# Tuning a nanobody against a bacterial purine nucleoside phosphorylase

A tyrosine on one helix of this bacterial purine nucleoside phosphorylase lay within reach of all three binding loops (CDRs) of a designed nanobody. The structures and outcomes described here were all computed, and none was measured at the bench.

Target sequence: MSLLEQCIIPEWPAPKNVRALQTTRNGGISAAPYDSFNLSSYVGDDPVAVTRNRELLQTVLPGEPLWLQQVHGITVADADHATQPVKADASISSQPGSVCVAMTADCLPVLLCNDRGSVVSAVHAGWRGLCDGVIEQTAYAMDEPGHALMAWMGPAIGANAFEVGDEVRAEFIAKNPQAAAAFRQNLPGKWLADIYHLARLRLSDLGITRVYGGGLCTYTDSKKFFSFRRDNVTGRMGTFIWLEQ

Starting nanobody: QVQLVESGGGLVQTGDSLRLSCAASGRTYTLLAMGWFRQAPGKERELVAAIKVFSGRTYYADFAKGRFTISRDNAKNMLYLRMSSLKPEDTAVYYCAAAPIPPDIDAPEDYDYWGQGTQVTVSS

The two are predicted to dock like this:
């Protein structure tokens, strides 16, 4: 199968000039435990393999993505003008040909675009960045009212696998008491968190009610997705968005 | 981790024009908003103009509307304030400010980074 046949094309009513792509673990040349389409140079994979995998993306992307040094924070980088290295967990673009990316293996990737197809973003939302406001920072940078934005949620660890402690739950509830509904107790002091539900709450508070995707679990679908929680030493998938002319 | 350095202040006469510059360095890619504030002796620091870094949307204090223009050169990391039709009441220290977290646009306490300021004196 070709690389593109291994990828997910987001199904959302984005403008025709808004293009997006979700990779899986398949279609690359990395050896176990990174088999096969690892995109991260920070996880211990062979750097030659990572370079070759990234080169395969150039057959479908309009240019080199702004690869981020993700730190589970809330910083948004300008993919049109920034030069690597960049410590950020989101990026934004308003120029055709600039490619935003989030890399994940369980953390939630979120794509955003506006109705006019004039600004796009990719967000890495691990639970800490999500709770601290990385989506809110990104929406602020896009400078559109929430009703003019839409979101696509890519593959993350699902609610039946995402075990967290009391401290994680408490942080989310402190921001919004409605977040309690996104947790169910599994063991004393342990909770199963629905990161998709948590993200929808944050998006809803911004007036972003057109939310698509989700419903996948990187942990359980080991044939399709890398998962850090499942495998510890593993690769990273990429979630990409860009504007065409 | 952002440094801001203002320049372009000085002594001018009523009716003159002046352009202030602010060079930003360091981790400038973290910034969401930038602005110019001013402080006259014995007064509180007040917004002159602000700009959202990504969208370019601008905001002006009432006294600045029609006379002042804020702009940003993203490639050079420069912020500008062009001031025209200057009046003696515009005499103040002018500060460049930047915010890595969404500010209330006219609230100085919401801006994390500040320059040392540049004096503008408008003689009658």
């Amino acid at each position: 199968m070709s690389l593109l046949e291994q990828c997910i094309i987001p199904e959302w009513p984005a403008p025709k000039n808004v293009r997006a792509l979700q990779t899986t673990r398949n279609g690359g040349i990395s050896a176990a435990p990174y088999d096969s389409f690892n995109l991260s140079s920070y996880v211990g994979d062979d750097p030659v393999a990572v370079t070759r995998n990234r080169e395969l993306l150039q057959t479908v992307l309009p240019g080199e993505p702004l690869w981020l040094q993700q730190v589970h924070g809330i910083t948004v980088a300008d993919a049109d003008h920034a030069t690597q290295p960049v410590k950020a967990d989101a990026s934004i673009s308003s120029q055709p040909g600039s490619v935003c990316v989030a890399m994940t293996a369980d953390c939630l990737p979120v794509l955003l675009c506006n109705d006019r197809g004039s600004v796009v973003s990719a967000v890495h939302a691990g639970w800490r960045g999500l709770c601290d406001g990385v989506i809110e920072q990104t929406a602020y940078a896009m400078d559109e009212p929430g009703h003019a934005l839409m979101a696509w949620m890519g593959p993350a660890i699902g609610a039946n696998a995402f075990e967290v402690g009391d401290e994680v739950r408490a942080e989310f509830i402190a921001k919004n008491p409605q977040a309690a509904a996104a947790f169910r107790q599994n063991l004393p002091g342990k909770w199963l968190a629905d990161i998709y539900h948590l993200a929808r709450l944050r998006l809803s508070d911004l007036g972003i009610t057109r939310v698509y995707g989700g419903g996948l679990c990187t942990y359980t679908d080991s044939k399709k997705f890398f998962s850090f929680r499942r495998d510890n030493v593993t690769g990273r998938m990429g979630t990409f968005i860009w504007l065409e002319q | 981790q952002v440094q801001l350095v203002e320049s372009g202040g000085g002594l001018v006469q009523t009716g003159d024009s002046l352009r202030l510059s602010c060079a930003a360095s360091g981790r400038t890619y973290t910034l969401l908003a930038m602005g110019w504030f001013r402080q006259a002796p014995g007064k509180e620091r007040e917004l002159v103009a602000a700009i959202k870094v990504f969208s370019g949307r601008t905001y002006y204090a009432d006294f600045a509307k029609g006379r002042f223009t804020i702009s940003r050169d993203n490639a050079k990391n420069m912020l500008y304030l062009r001031m025209s039709s200057l009046k003696p009441e515009d005499t103040a220290v002018y500060y460049c400010a930047a915010a890595p977290i969404p500010p209330d646009i006219d609230a100085p306490e919401d801006y994390d980074y500040w320059g040392q300021g540049t004096q503008v004196t408008v003689s009658s």

Residues are numbered sequentially along each chain, without an antibody numbering scheme.

That tyrosine, target Y140, met binder L32, K52 and P102. Target Q137 lay on the same helix, and target D143, in the following loop, paired with binder K52, S55 and R57. Binder F54 covered a patch around target I92, while binder Y29 and T30 rested against target T75.

Each mutant was compared with the template, meaning the best design so far. Every mutation was in the binder.

## 1. P103→F

P103→F ranked far worse than the starting design and was discarded. This CDR3 proline had only grazed target Y140, yet with phenylalanine no reliable binding pose was predicted. So little contact could hardly explain the loss. Proline restricts the backbone, and it may have held the loop in shape.

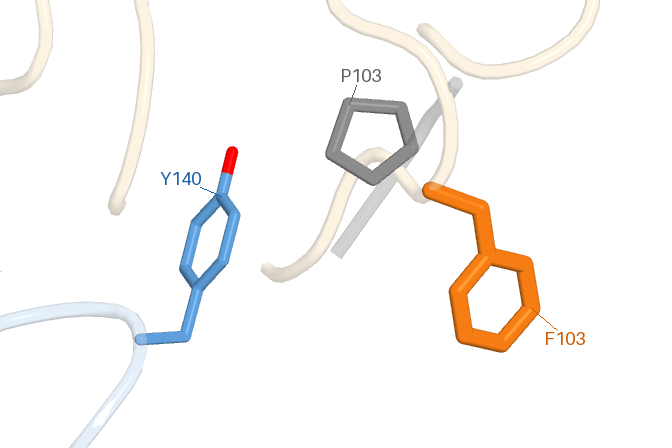
P103→F beside target Y140, with the old side chain in gray, the new one in orange and the target in blue. Each close-up shows one of several predicted models, with close polar atoms joined by dashes; the text goes by what most predictions agree on, which may be fewer bonds.

## 2. P100→Y

With P100→Y the ranking hardly moved, and the template was retained. Both residues at this CDR3 position hydrogen-bonded to target Q137 through the backbone, which probably made the side chain exchangeable. Binder P103 also settled against target Y140, without evident benefit.

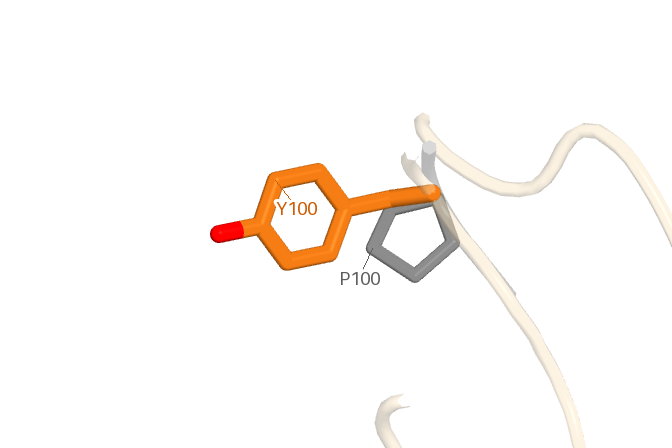
P100→Y, with no target residue near enough to be drawn.

## 3. R27→K

The R27→K mutant was level with the template by the score and was not adopted. The CDR1 arginine had brushed target K87, whereas the lysine made no lasting contact. Binder P103 again leaned on target Y140. Swapping one positive side chain for another at the rim apparently mattered little.

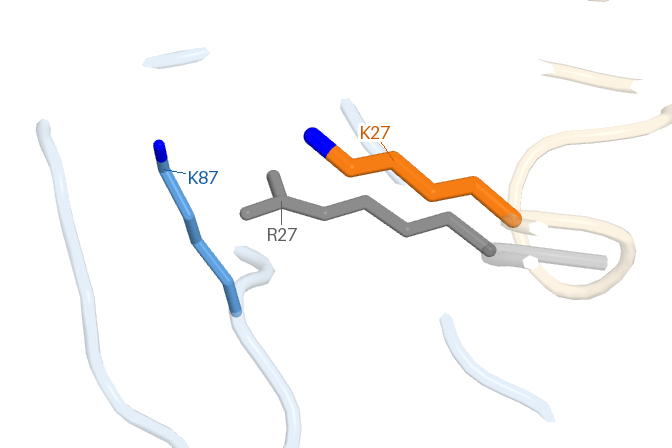
R27→K near target K87.

## 4. T30→G

T30→G ranked better and became the template. The CDR1 threonine had packed against target T75, while glycine only skimmed T75 and V76. Binder P103 gained contact with target Y140, but it had also done so in two neutral mutants, so the contacts did not explain the improvement. Removing a β-branched side chain may have let CDR1 adopt a more comfortable conformation.

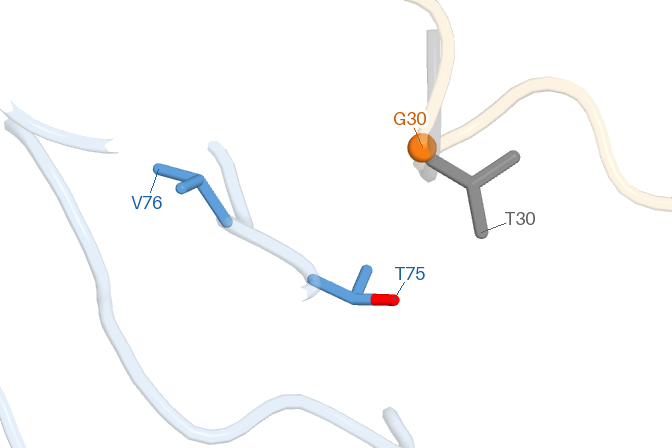
T30→G next to target T75 and V76.

## 5. F54→V

By the score, F54→V was greatly inferior, so phenylalanine stayed. Its ring had reached from CDR2 across target V76, A77, D78, I92 and A141, and the valine mutant had no dependable pose. Valine is also hydrophobic, but was probably too short to cover this largely nonpolar patch.

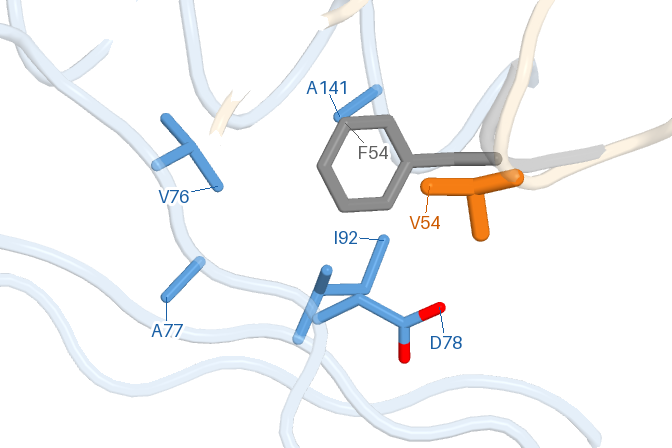
F54→V among target V76, A77, D78, I92 and A141.

## 6. L32→V

L32→V made no appreciable difference to the ranking, and leucine was kept. In CDR1, leucine had lain against target Y140; valine preserved that contact and added one with target Q137. Either branched hydrocarbon seemed an adequate partner for the aromatic ring.

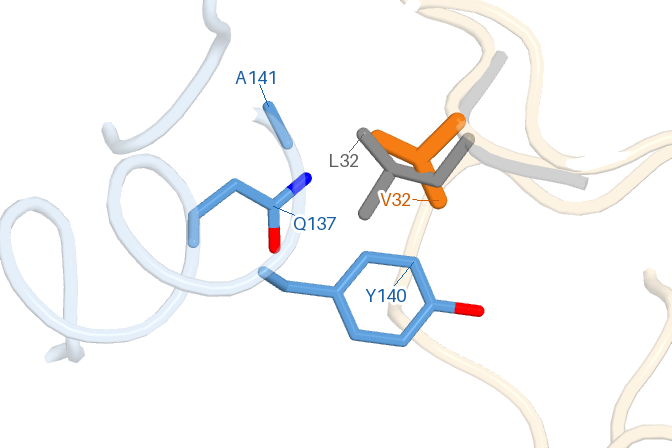
L32→V facing target Q137, Y140 and A141.

## 7. A33→V

The A33→V mutant proved superior by the score and replaced the template. Alanine at this CDR1 position had scarcely reached target Y140, but valine packed against it. Elsewhere, binder framework residue N74 met target H81, and binder P103 eased away from Y140. The two added methyl groups plausibly filled spare room beside the tyrosine.

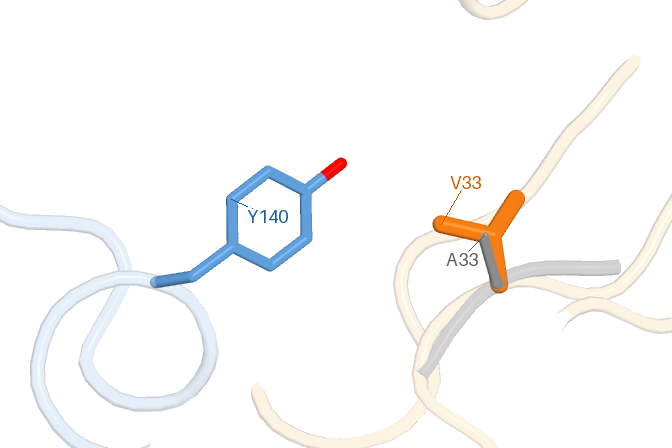
A33→V beside target Y140.

## 8. L32→S

L32→S ranked much worse and was rejected. Leucine's packing against target Y140 gave way to a complex that could not be modelled with confidence. Since valine had served here, the likely fault was that serine, small and polar, offered the ring too little nonpolar surface.

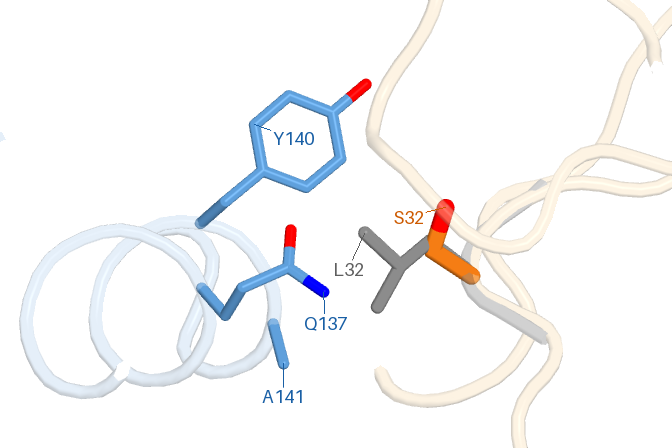
L32→S laid onto the template's pose, with target Q137, Y140 and A141.

## 9. R57→K

Although it conserved charge, R57→K ranked far worse, leaving the template unchanged. The CDR2 arginine had packed against target D143 and formed a salt bridge with it, whereas lysine made only glancing contact. Arginine reaches farther, and its flat guanidinium group can donate several hydrogen bonds to a carboxylate. That geometry appeared to matter.

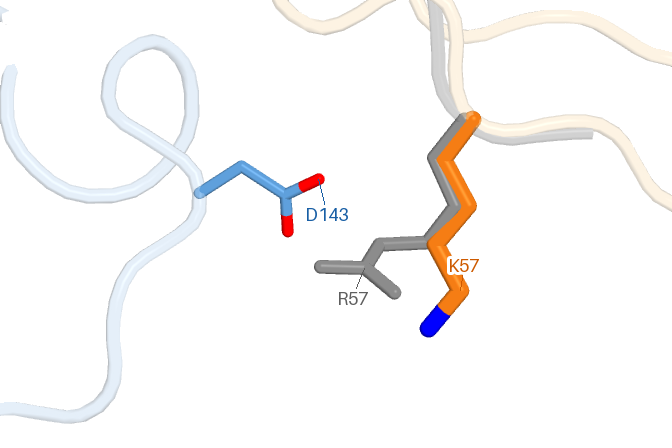
R57→K opposite target D143.

## 10. L32→G

The score placed L32→G far below the template, and it was dropped. Glycine left no side chain to meet target Y140, and no convincing pose emerged. Added backbone flexibility may have contributed, but lost hydrophobic packing would account for both this mutant and the serine one.

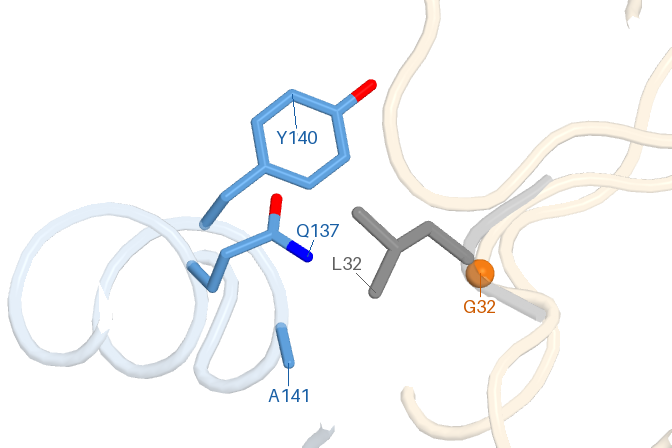
L32→G superimposed on the template's pose, with target Q137, Y140 and A141.

## 11. P103→I

P103→I was markedly inferior by the score and was set aside. Isoleucine grazed target Y140 just as proline had, so the contacts offered no explanation. Together with the phenylalanine mutant, it suggested that CDR3 relied on proline's rigidity or compactness here.

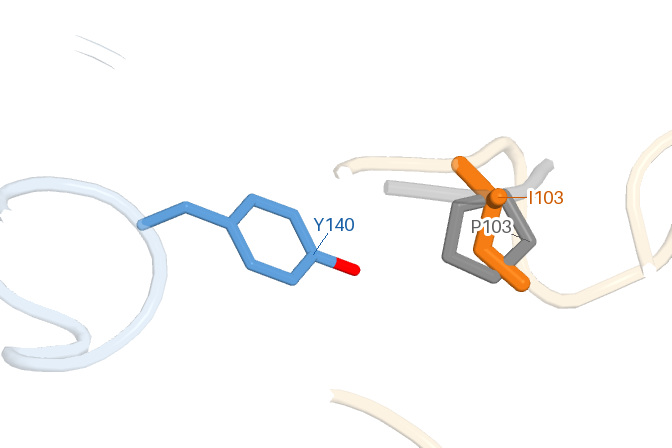
P103→I near target Y140.

## 12. P102→R

P102→R ranked better and was carried forward as the template. Like proline, the arginine packed against target Y140 from CDR3, and it added a backbone hydrogen bond to target Q137. Unlike proline, arginine has a backbone NH to donate, and its long aliphatic stem can lie along a ring.

The wider interface shifted too. Binder Y29 gained a backbone-to-backbone hydrogen bond with target D78, and binder K52 gained a hydrogen bond to the backbone of target Y140. Y29 gave up packing on target T75 and K87, and binder F54 left target A141. The gain may have come from this resettling as much as from the arginine's own contacts.

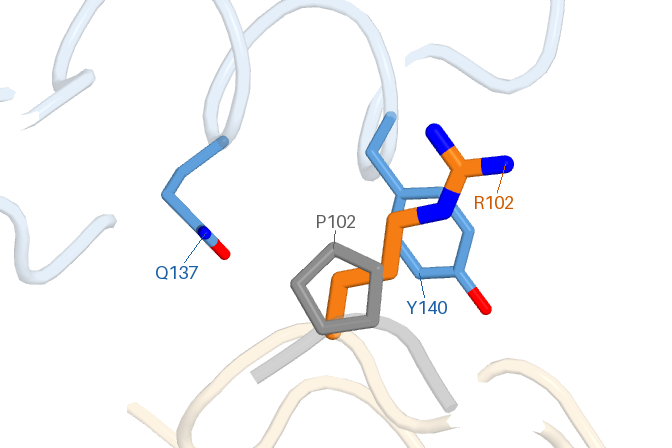
P102→R with target Q137 and Y140.

## 13. R57→M

R57→M ranked worse, so arginine remained. Methionine is long but uncharged: it lost the salt bridge and only brushed target D143. Neither its length nor lysine's charge had been enough, which pointed again to the guanidinium group.

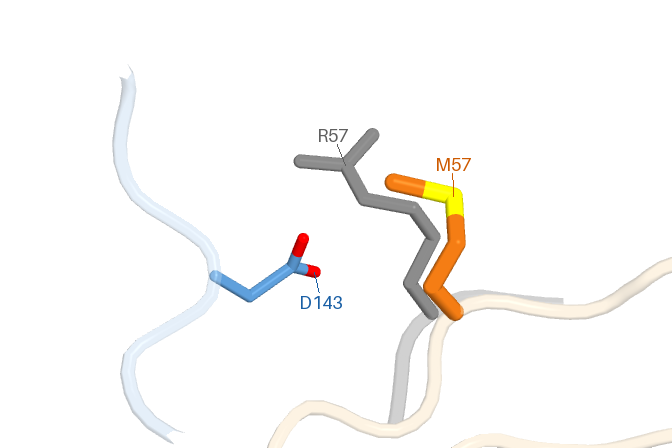
R57→M opposite target D143.

## 14. G30→D

G30→D and the template ranked about equally, and glycine was retained. Aspartate restored packing against target T75. Binder R27 gained a hydrogen bond to the backbone of target K87, while binder N74 lost touch with target H81. There was evidently room for a side chain, so threonine's earlier disadvantage may have reflected its branching more than its size.

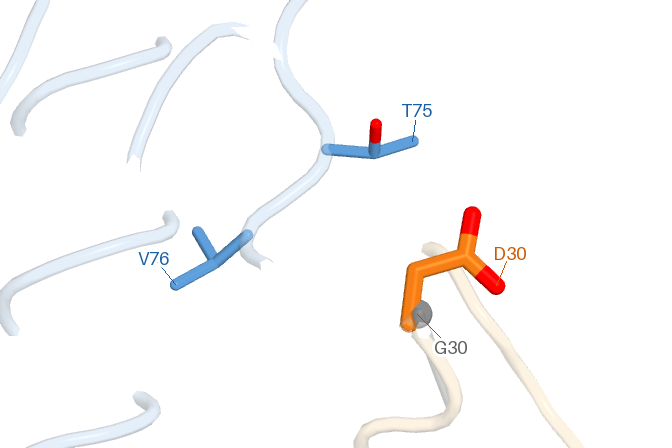
G30→D next to target T75 and V76.

## 15. R102→Y

The R102→Y mutant ranked far worse and was not kept. Arginine had hydrogen-bonded to target Q137 through its backbone and packed against target Y140, but tyrosine yielded no trustworthy pose. Because proline had been tolerated, lost charge was an unlikely sole cause. A broad, rigid ring may have fitted poorly against the helix.

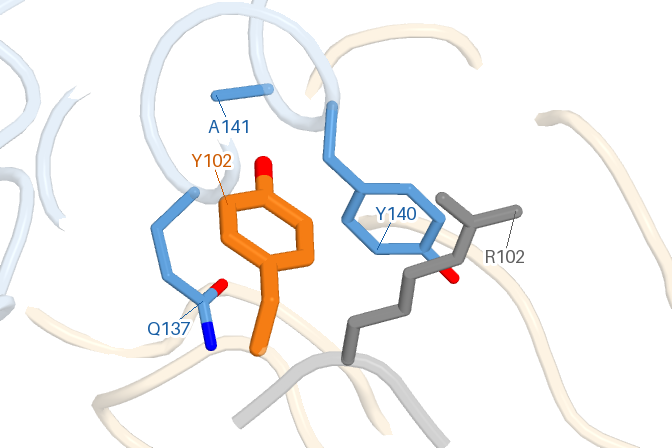
R102→Y facing target Q137, Y140 and A141.

## The resulting design

The best design overall carried T30→G/A33→V/P102→R. It ranked far better than the start, and its interface was predicted with confidence.

Final nanobody: QVQLVESGGGLVQTGDSLRLSCAASGRTYGLLVMGWFRQAPGKERELVAAIKVFSGRTYYADFAKGRFTISRDNAKNMLYLRMSSLKPEDTAVYYCAAAPIRPDIDAPEDYDYWGQGTQVTVSS

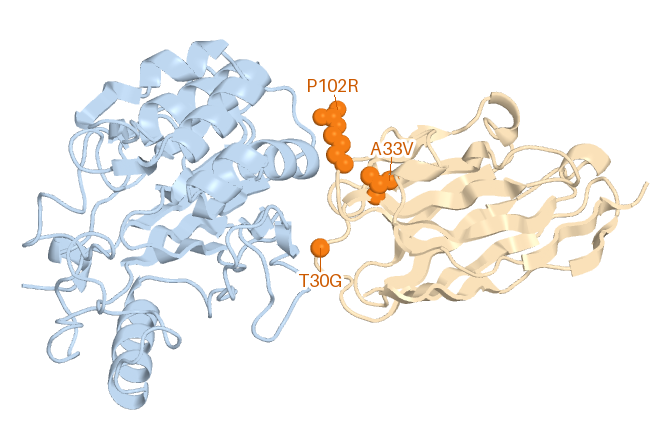
The whole final complex, with the target in pale blue, the binder in pale orange and the side chains that differ from the start as orange spheres.

## What the predictions favored

The predictions favored close packing around target Y140. On the binder, this meant leucine or valine at 32, valine over alanine at 33, and arginine at 102, whose backbone also bonded to target Q137.

Target D143 was best served by arginine at binder position 57, alongside the K52 salt bridge and the S55 hydrogen bond. The large hydrophobic ring of binder F54 formed another anchor, finally resting against target D78, I92, S93, S94 and V119. Binder Y29 held the edge, bonding to the backbones of target D78 and K87, although Y29, K52 and S55 were never varied.

Binder positions 27 and 100 tolerated the mutations tried, and position 30 did best with glycine or aspartate. The predictions argued against serine or glycine at 32, a smaller side chain such as valine at 54, lysine or methionine at 57, tyrosine at 102, and bulky hydrophobic replacements for proline at 103.